# Substitutions in a minibinder against a DUF1266 domain protein

The starting design was a 68-residue minibinder that laid three strands and a helix against a mostly helical surface of its target, a DUF1266 domain containing protein from Actinomycetes. All complexes were modelled, and the binding outcomes drawn from them were predictions rather than measurements.

Target sequence: MSVEARFRADGLLEPDGRVRTTVAYDYGRAVNLARWGLSARYCAPAEAEQAIVYAGALSKSAYRSWEEFSASYALGRVLRFDGESYGPFYEQNVIAHRLLAESEGSPWRHIPWR

Starting design: MEGYNEFVIAEPFIDEEGKEAPIIKASITHKGALALFDIGKENGKALTEEEIFEKFIEKMKEAEEALR

Computed backbone of the complex, before any changes:
């Protein structure tokens, strides 16, 4: 079973959806690094904001929606940490994706992708 | 939240008792102001999905007010 077929079965992709790249994971890591740097006082708030805005801009250029970004992020994480195993970390990504995609109070419903 | 730049991701969390929850990490910026919050655990313990959702809404309203 291909990764895309598994993702469709688990609701991460629309029936005709594709995951063409995993750069979403790299952008998420960059944001996490900026957050850590600010917390550890290695950078100023303005530097952290600049990094987060930049990662967001790159993400919006590479993906068309929150759902597309989230699916690519999950793939990048699976390839990195699960070795293409669909274990507990993958299942939690599916749960988080569904929570964000389906909930009326979700940031995806309040914050437009573009 | 018009005019804001946002980055929201979810990562898995497993507490010391083995309970699993997603951690929703929100980074919201506007005009040089930055709001960061993580939701999915409290006092080292995983929250339920319902608790996470309610807290996220609360935190988003707080961030919107603080960033105005």
């Amino acid at each position: 079973m291909s990764v895309e077929a598994r993702f469709r079965a688990d609701g991460l992709l629309e029936p005709d959806g594709r995951v063409r790249t995993t750069v979403a994971y790299d952008y998420g890591r960059a944001v996490n690094l900026a957050r850590w740097g600010l917390s550890a006082r290695y950078c100023a708030p303005a530097e952290a904001e600049q990094a987060i805005v930049y990662a967001g801009a790159l993400s919006k250029s590479a993906y068309r929606s929150w759902e597309e970004f989230s699916a690519s992020y999950a793939l990048g994480r699976v390839l990195r940490f699960d070795g293409e195993s669909y274990g507990p970390f993958y299942e939690q990504n599916v749960i988080a994706h569904r929570l964000l995609a389906e909930s009326e109070g979700s940031p995806w419903r309040h914050i437009p992708w573009r | 939240m018009e005019g804001y730049n946002e980055f929201v991701i979810a990562e898995p969390f497993i507490d010391e008792e083995g309970k699993e929850a997603p951690i929703i990490k929100a980074s919201i910026t506007h005009k040089g102001a930055l709001a960061l919050f993580d939701i999915g655990k409290e006092n080292g313990k995983a929250l339920t999905e319902e608790e996470i959702f309610e807290k996220f809404i609360e935190k988003m309203k707080e961030a919107e007010e603080a960033l105005r």

On the first strand, binder Phe7 and Ile9 rested against target Phe69, and binder Glu11 hydrogen-bonded to target Tyr73. The second and third strands met target Arg35 through binder Ala26, Ser27, Leu36 and Asp38. The binder's helix lay along the target stretch from Ser103 to Ile111. Each design was built on and compared with the baseline, the best design up to that point.

## E11K and L36Y

This design was predicted to bind more loosely than the start. Binder Glu11 had hydrogen-bonded to target Tyr73, and binder Leu36 had lain against target Arg35. The variant could not be placed reliably, so contacts could not show whether the reversed charge or the larger ring was responsible.

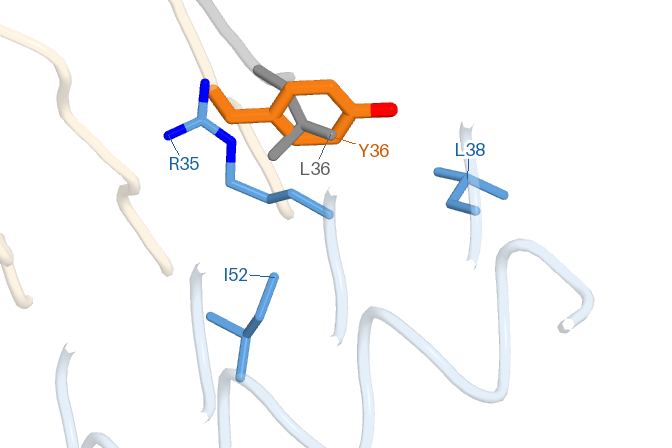
L36Y is shown with the old side chain gray, the new one orange, and target Arg35, Leu38 and Ile52 blue. Each close-up shows one of several predicted models, with close polar atoms joined by dashes; the discussion ignores those that don't recur across predictions.

## G32Y, E49D and F56V

Predicted affinity was compromised. The backbone of binder Gly32, in a loop, had hydrogen-bonded to target Glu49. In the binder's helix, Phe56 had covered target Pro107, while the binder's own Glu49 grazed target Ile95 and Leu99. No dependable pose emerged to explain the loss.

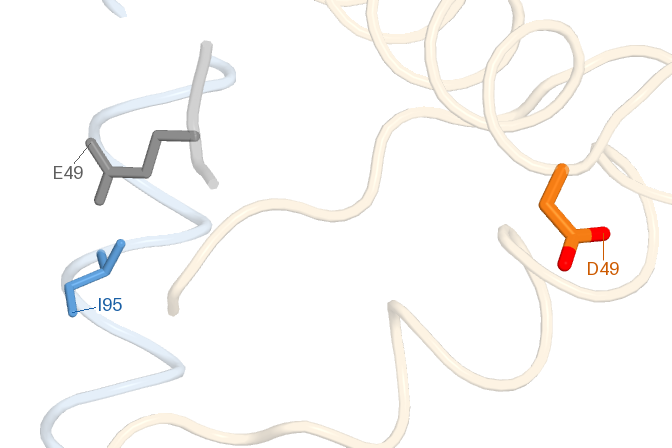
E49D is shown near target Ile95, with the variant laid onto the baseline pose.

## P22S, H30I and I57N

The computed verdict was reduced binding. On the second strand, binder Pro22 had rested on target Ile95 and Ala96, and binder His30 had skimmed target Glu49. Binder Ile57, in the helix, had met target Gly105. The variant's position was too uncertain to assign new contacts.

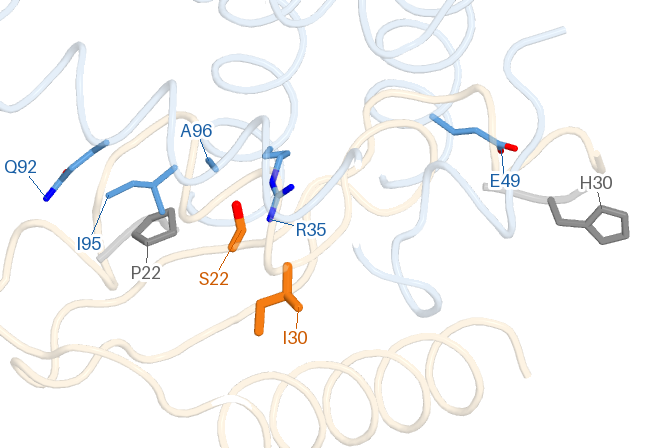
P22S and H30I are overlaid on the baseline pose beside target Glu49, Ile95 and Ala96.

## E20V

Predicted affinity increased greatly over the start, and this design became the baseline. On the second strand, binder Glu20 had hydrogen-bonded to target Gln92, whereas valine packed against target Gln92 and Ile95. A nonpolar side chain probably suited this patch better than a carboxylate, which is costly to withdraw from water. Elsewhere, binder Phe7 left target Gly28 and gained target Ser59, Lys60 and Trp66.

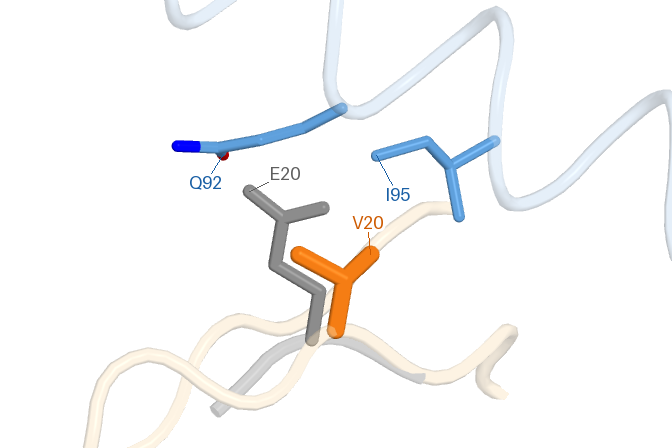
E20V is shown beside target Gln92 and Ile95, with the old binder laid onto the new pose.

## I9F

The modelled binder was likely looser than the baseline. Binder Ile9, on the first strand, had fitted against target Val31, Phe69 and Tyr73. Phenylalanine kept these and added target Gly28 and Asn32, but binder Asn5, Phe7 and Glu11 each lost some packing. The larger ring may have unsettled the rest of the strand.

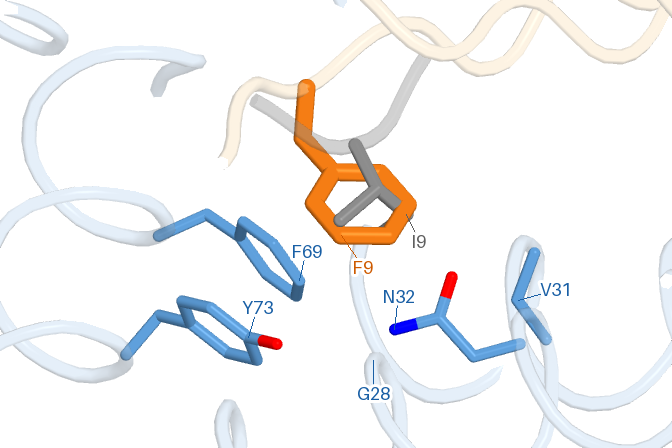
I9F is shown among target Gly28, Val31, Asn32, Phe69 and Tyr73.

## P22I, S27A and I57K

Computed affinity was severely compromised. Binder Ser27, on the second strand, had hydrogen-bonded to target Arg35 and touched target Ile52, but alanine held neither steadily. Binder position 22 lost target Leu99, and position 57 went from packing against target His110 to grazing target Gly105. The missing hydroxyl was a plausible cause, though it was not tested alone.

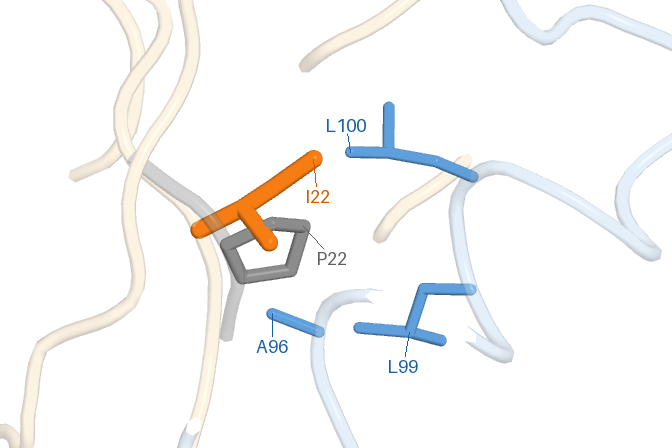
P22I is shown beside target Ala96, Leu99 and Leu100.

## E11Y

The predicted verdict was greatly reduced binding. In the baseline, binder Glu11 had hydrogen-bonded to target Asn32 and Tyr73 and formed a salt bridge with target Arg77. Tyrosine merely leaned on target Asn32, and the binder shifted. This polar, positively charged site appeared to call for a carboxylate, which a bulky neutral ring could not replace.

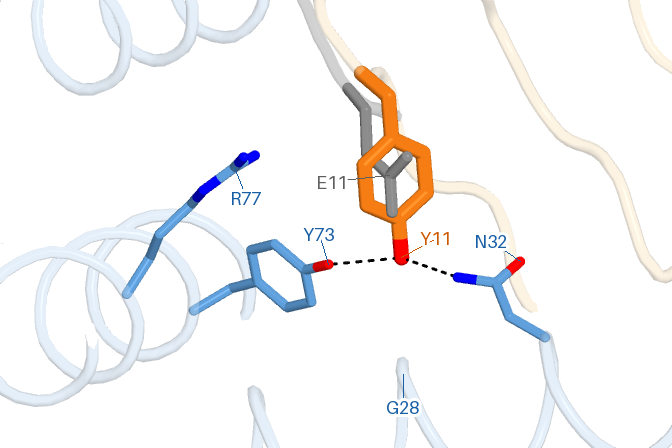
E11Y is shown with target Gly28, Asn32, Tyr73 and Arg77.

## F7L, S27A and F56L

Relative to the baseline, expected affinity fell steeply. Binder Phe7 had filled a broad site that included target Val31, Gly56, Trp66 and Phe69, of which leucine reached only Val31 and Phe69. Binder Ala27 lacked the hydrogen bond to target Arg35, and binder Leu56 only brushed the surface where phenylalanine had packed against target Pro107 and Ile111. The pose shifted, perhaps because several anchors shrank together.

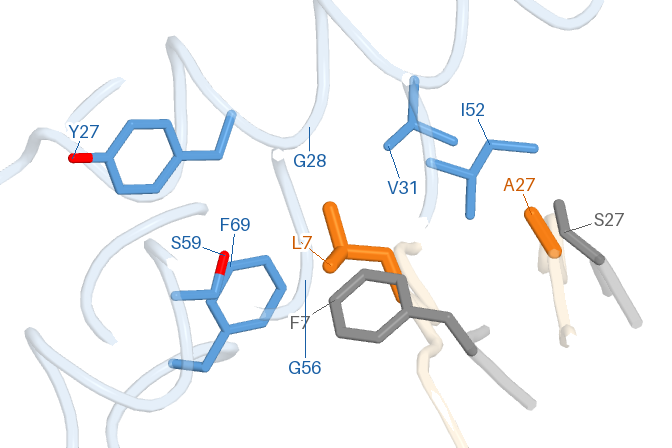
F7L and S27A are shown with target Val31, Ile52, Gly56 and Phe69.

## I9L and F56N

This design was predicted to be far looser than the baseline. Binder Ile9 had contacted target Val31, Phe69 and Tyr73, and binder Phe56 had covered target Pro107 and Ile111. Altered branching and a polar amide may have suited these nonpolar sites poorly, but there was no trustworthy pose to confirm it.

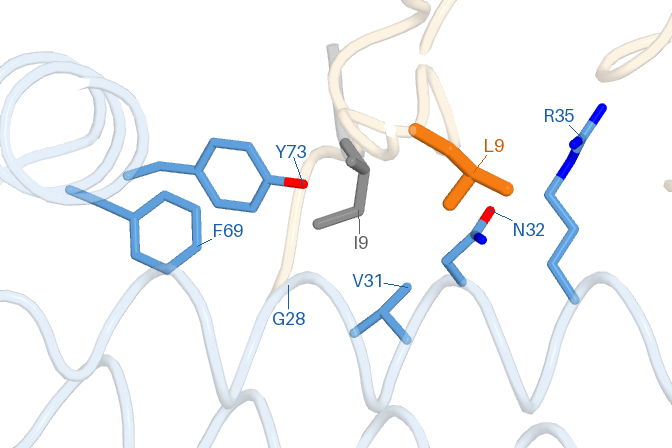
I9L is shown near target Val31, Phe69 and Tyr73.

## E6A and F53R

Predicted affinity was improved, and both substitutions joined E20V in the baseline. On the first strand, binder Ala6 kept the contact with target Ile111 and added target Trp66, neighbors plausibly better matched by a methyl group than by an acid. In the helix, binder Phe53 had spread over target Leu100, Ser103 and Gly105 through Pro107. Arginine instead lay on target Leu99, near the like charge of target Arg98, an exchange that did not explain the gain. The pose also shifted, with binder Met1 engaging target His110 and Ile111, and neither substitution could be credited alone.

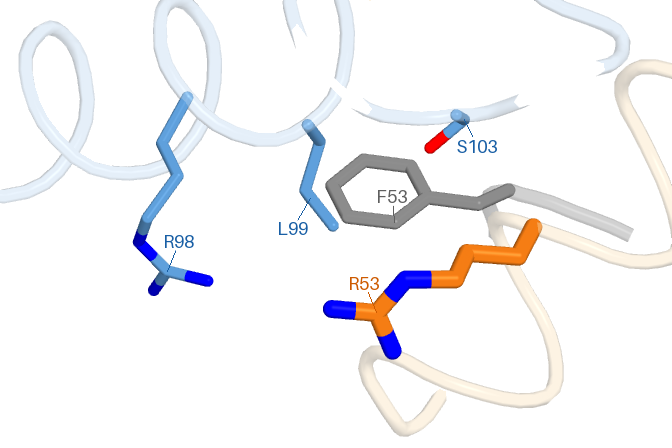
F53R is shown with target Arg98, Leu99 and Ser103, with the old binder laid onto the new pose.

## E49S

The computed verdict was essentially unchanged binding, and the baseline was retained. Binder Glu49, in the helix, had packed against target Ile95 and Leu99 and formed a salt bridge with target Arg98. Serine only grazed target Leu99. Binder Arg53 no longer sat close to target Arg98, so relief of that repulsion may have offset the lost bridge.

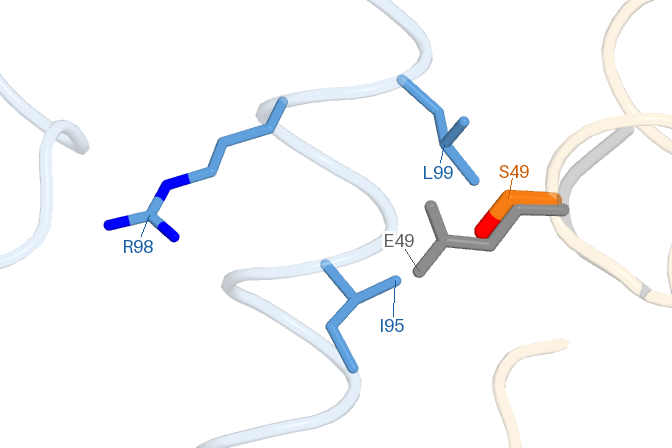
E49S is shown beside target Ile95, Arg98 and Leu99.

## N5F, I52R and I57N

Modelled affinity decreased sharply from the baseline. On the first strand, binder position 5 traded a hydrogen bond to target Lys60 for packing against target Ile52, Val53, Gly56 and Lys60. In the helix, binder Arg52 stayed on target Leu99, and binder Asn57 hydrogen-bonded to the backbone of target Gly105. The new contacts did not explain the drop, although binder Lys25 lost its hydrogen bond to target Asn32.

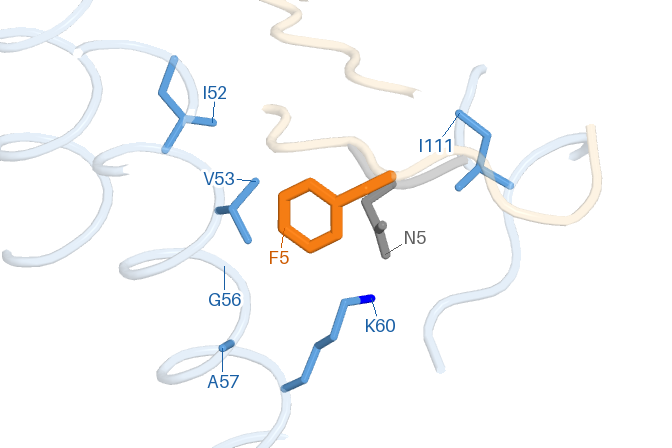
N5F is shown with target Ile52, Val53, Gly56 and Lys60.

## N5L, F7L and L36D

The binder was expected to be much looser than the baseline. Binder position 5 left target Lys60 for target Trp66, Pro107 and Ile111, while binder Leu7 failed to reach target Tyr27, Ala55 and Gly56 as phenylalanine had. Binder Asp36 added a salt bridge with target Arg35, which evidently did not compensate for the other changes.

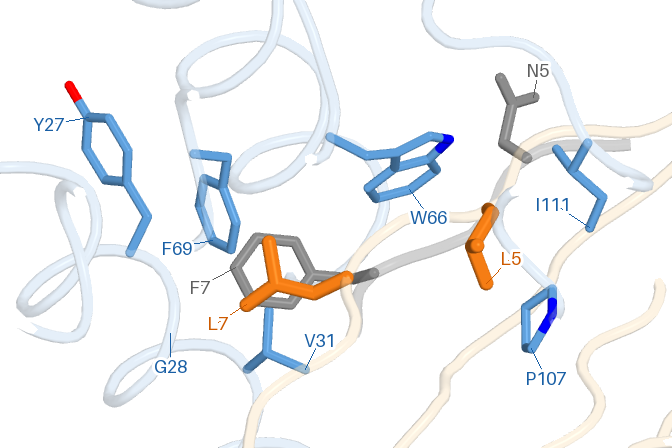
F7L and N5L are shown with target Tyr27, Val31, Trp66, Phe69 and Ile111.

## A10L and V20Y

Predicted affinity was about unaltered, and neither substitution was kept. On the first strand, binder Ala10 had made only glancing contacts. Leucine packed against target Asn93 and Ala96, and its backbone hydrogen-bonded to target Tyr73. Binder Tyr20 kept target Phe89 and Gln92 and added target Pro88. Losses elsewhere, including that between binder Ile9 and target Phe69, may have cancelled these gains.

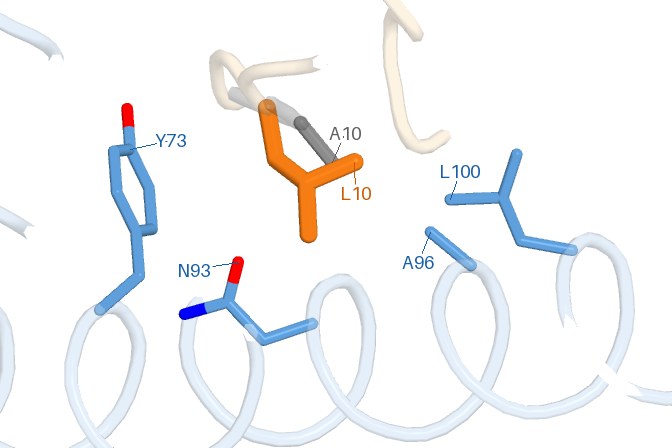
A10L is shown with target Tyr73, Asn93, Ala96 and Leu100.

## P22A and T29S

The modelled verdict was little change in binding, so the baseline stood. On the second strand, binder Ala22 kept target Gln92 but lost target Ile95 and Ala96, and binder Ser29 kept target Glu49 but lost target Val53. The trimmed packing seemed to have contributed little.

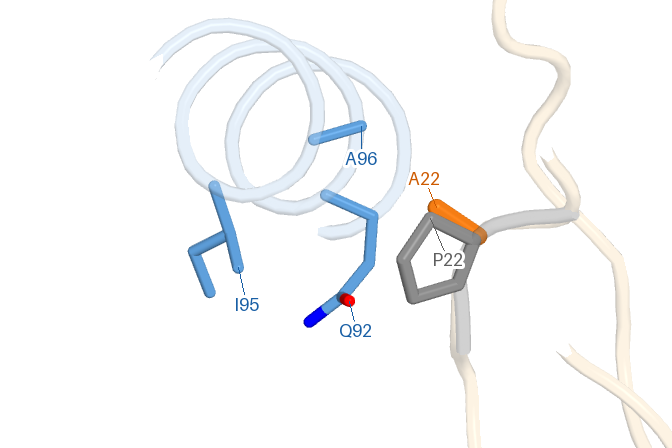
P22A is shown beside target Gln92, Ile95 and Ala96.

## E11D, V20F and P22E

Predicted affinity increased, and all three substitutions entered the baseline. In the preceding pose, binder Glu11 had hydrogen-bonded only to target Asn32. The shorter aspartate also bonded to target Tyr73 and formed a salt bridge with target Arg29. Binder Glu22 gave up proline's contact with target Ile95 but paired with target Arg77, and binder Phe20 kept target Phe89 while trading target Gln92 for Pro88. Better charge pairing and aromatic packing may both have helped, but their shares were not separated.

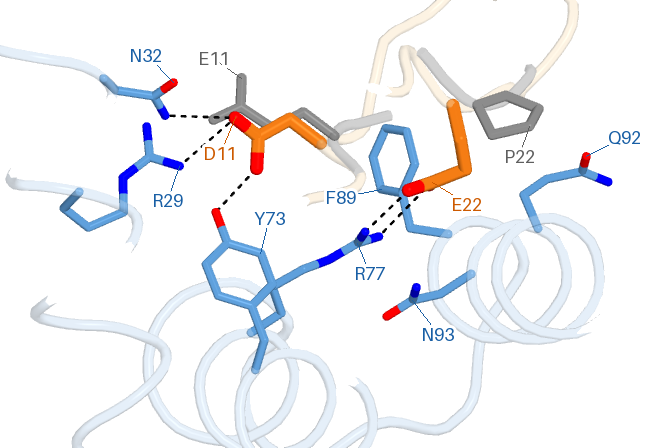
P22E and E11D are shown with target Arg29, Asn32, Tyr73 and Arg77.

## A10L, L34V and D38S

Expected affinity was heavily compromised. On the third strand, binder Ser38 lost aspartate's salt bridge with target Arg35, and binder position 34 exchanged target Ile52 for target Leu38. Binder Leu10 packed against target Ala96, His97 and Leu100 but lacked alanine's backbone hydrogen bond to target Arg77. Binder Asp11 also lost its bonds to target Asn32 and Tyr73. These polar losses probably outweighed the added packing.

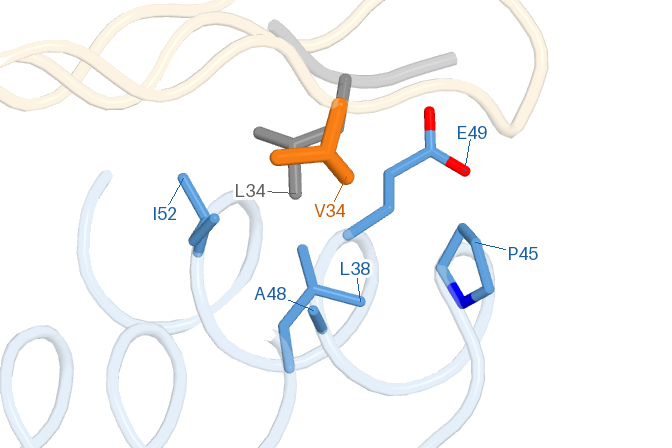
L34V is shown with target Leu38, Ala48, Glu49 and Ile52.

## L34N and F37Y

This design was predicted to bind far more loosely than the baseline. On the third strand, binder Leu34 had rested on target Ala48, Glu49 and Ile52, whereas binder Phe37 scarcely reached the target. An amide may have been a poor replacement for leucine's nonpolar packing, but without a reliable pose the cause remained open.

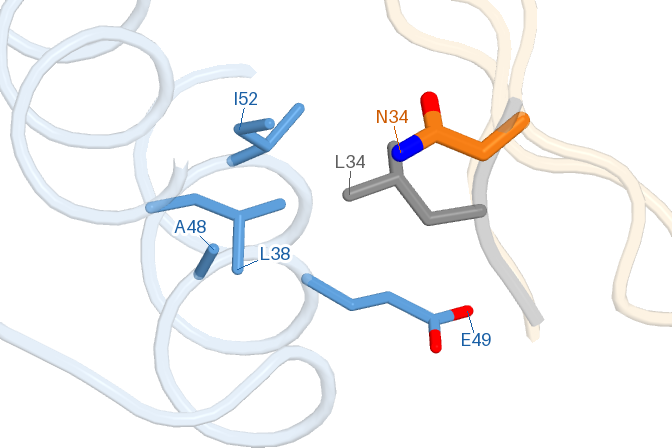
L34N is shown near target Leu38, Ala48, Glu49 and Ile52.

## The design carrying E6A, E11D, E20F, P22E and F53R

The best design overall carried these five substitutions. It was predicted to bind far better than the start, and its interface was modelled with confidence.

Final design: MEGYNAFVIADPFIDEEGKFAEIIKASITHKGALALFDIGKENGKALTEEEIREKFIEKMKEAEEALR

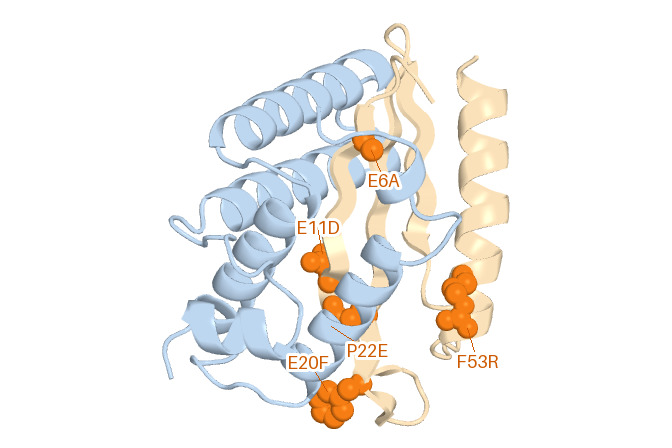
The whole final complex is shown with the target pale blue, the binder pale orange, and the side chains that differ from the start as orange spheres.

## What the predictions favored

The predictions favored a first strand that combined close nonpolar packing with an acidic anchor. Binder Phe7 and Ile9 fitted the site around target Phe69, and an acid at binder position 11 faced target Asn32, Tyr73 and the nearby arginines. Binder position 20 did best with a nonpolar or aromatic side chain near target Phe89, and replacing its glutamate with valine gave the only gain traced to a single substitution. Binder Ala6, Asp11, Phe20, Glu22 and Arg53 were favored only as parts of combinations.

The better designs also kept binder Ser27 and Asp38 on target Arg35, binder Leu34 on target Ile52, and binder Phe56 on target Pro107. Every design that changed one of these, or binder Phe7, had weaker predicted binding, although each carried other substitutions too. Smaller side chains were tolerated at binder positions 29 and 49. The clearest choices to avoid were glutamate at binder position 20, phenylalanine at 9 and tyrosine at 11, along with added bulk that came at the expense of existing hydrogen bonds and salt bridges.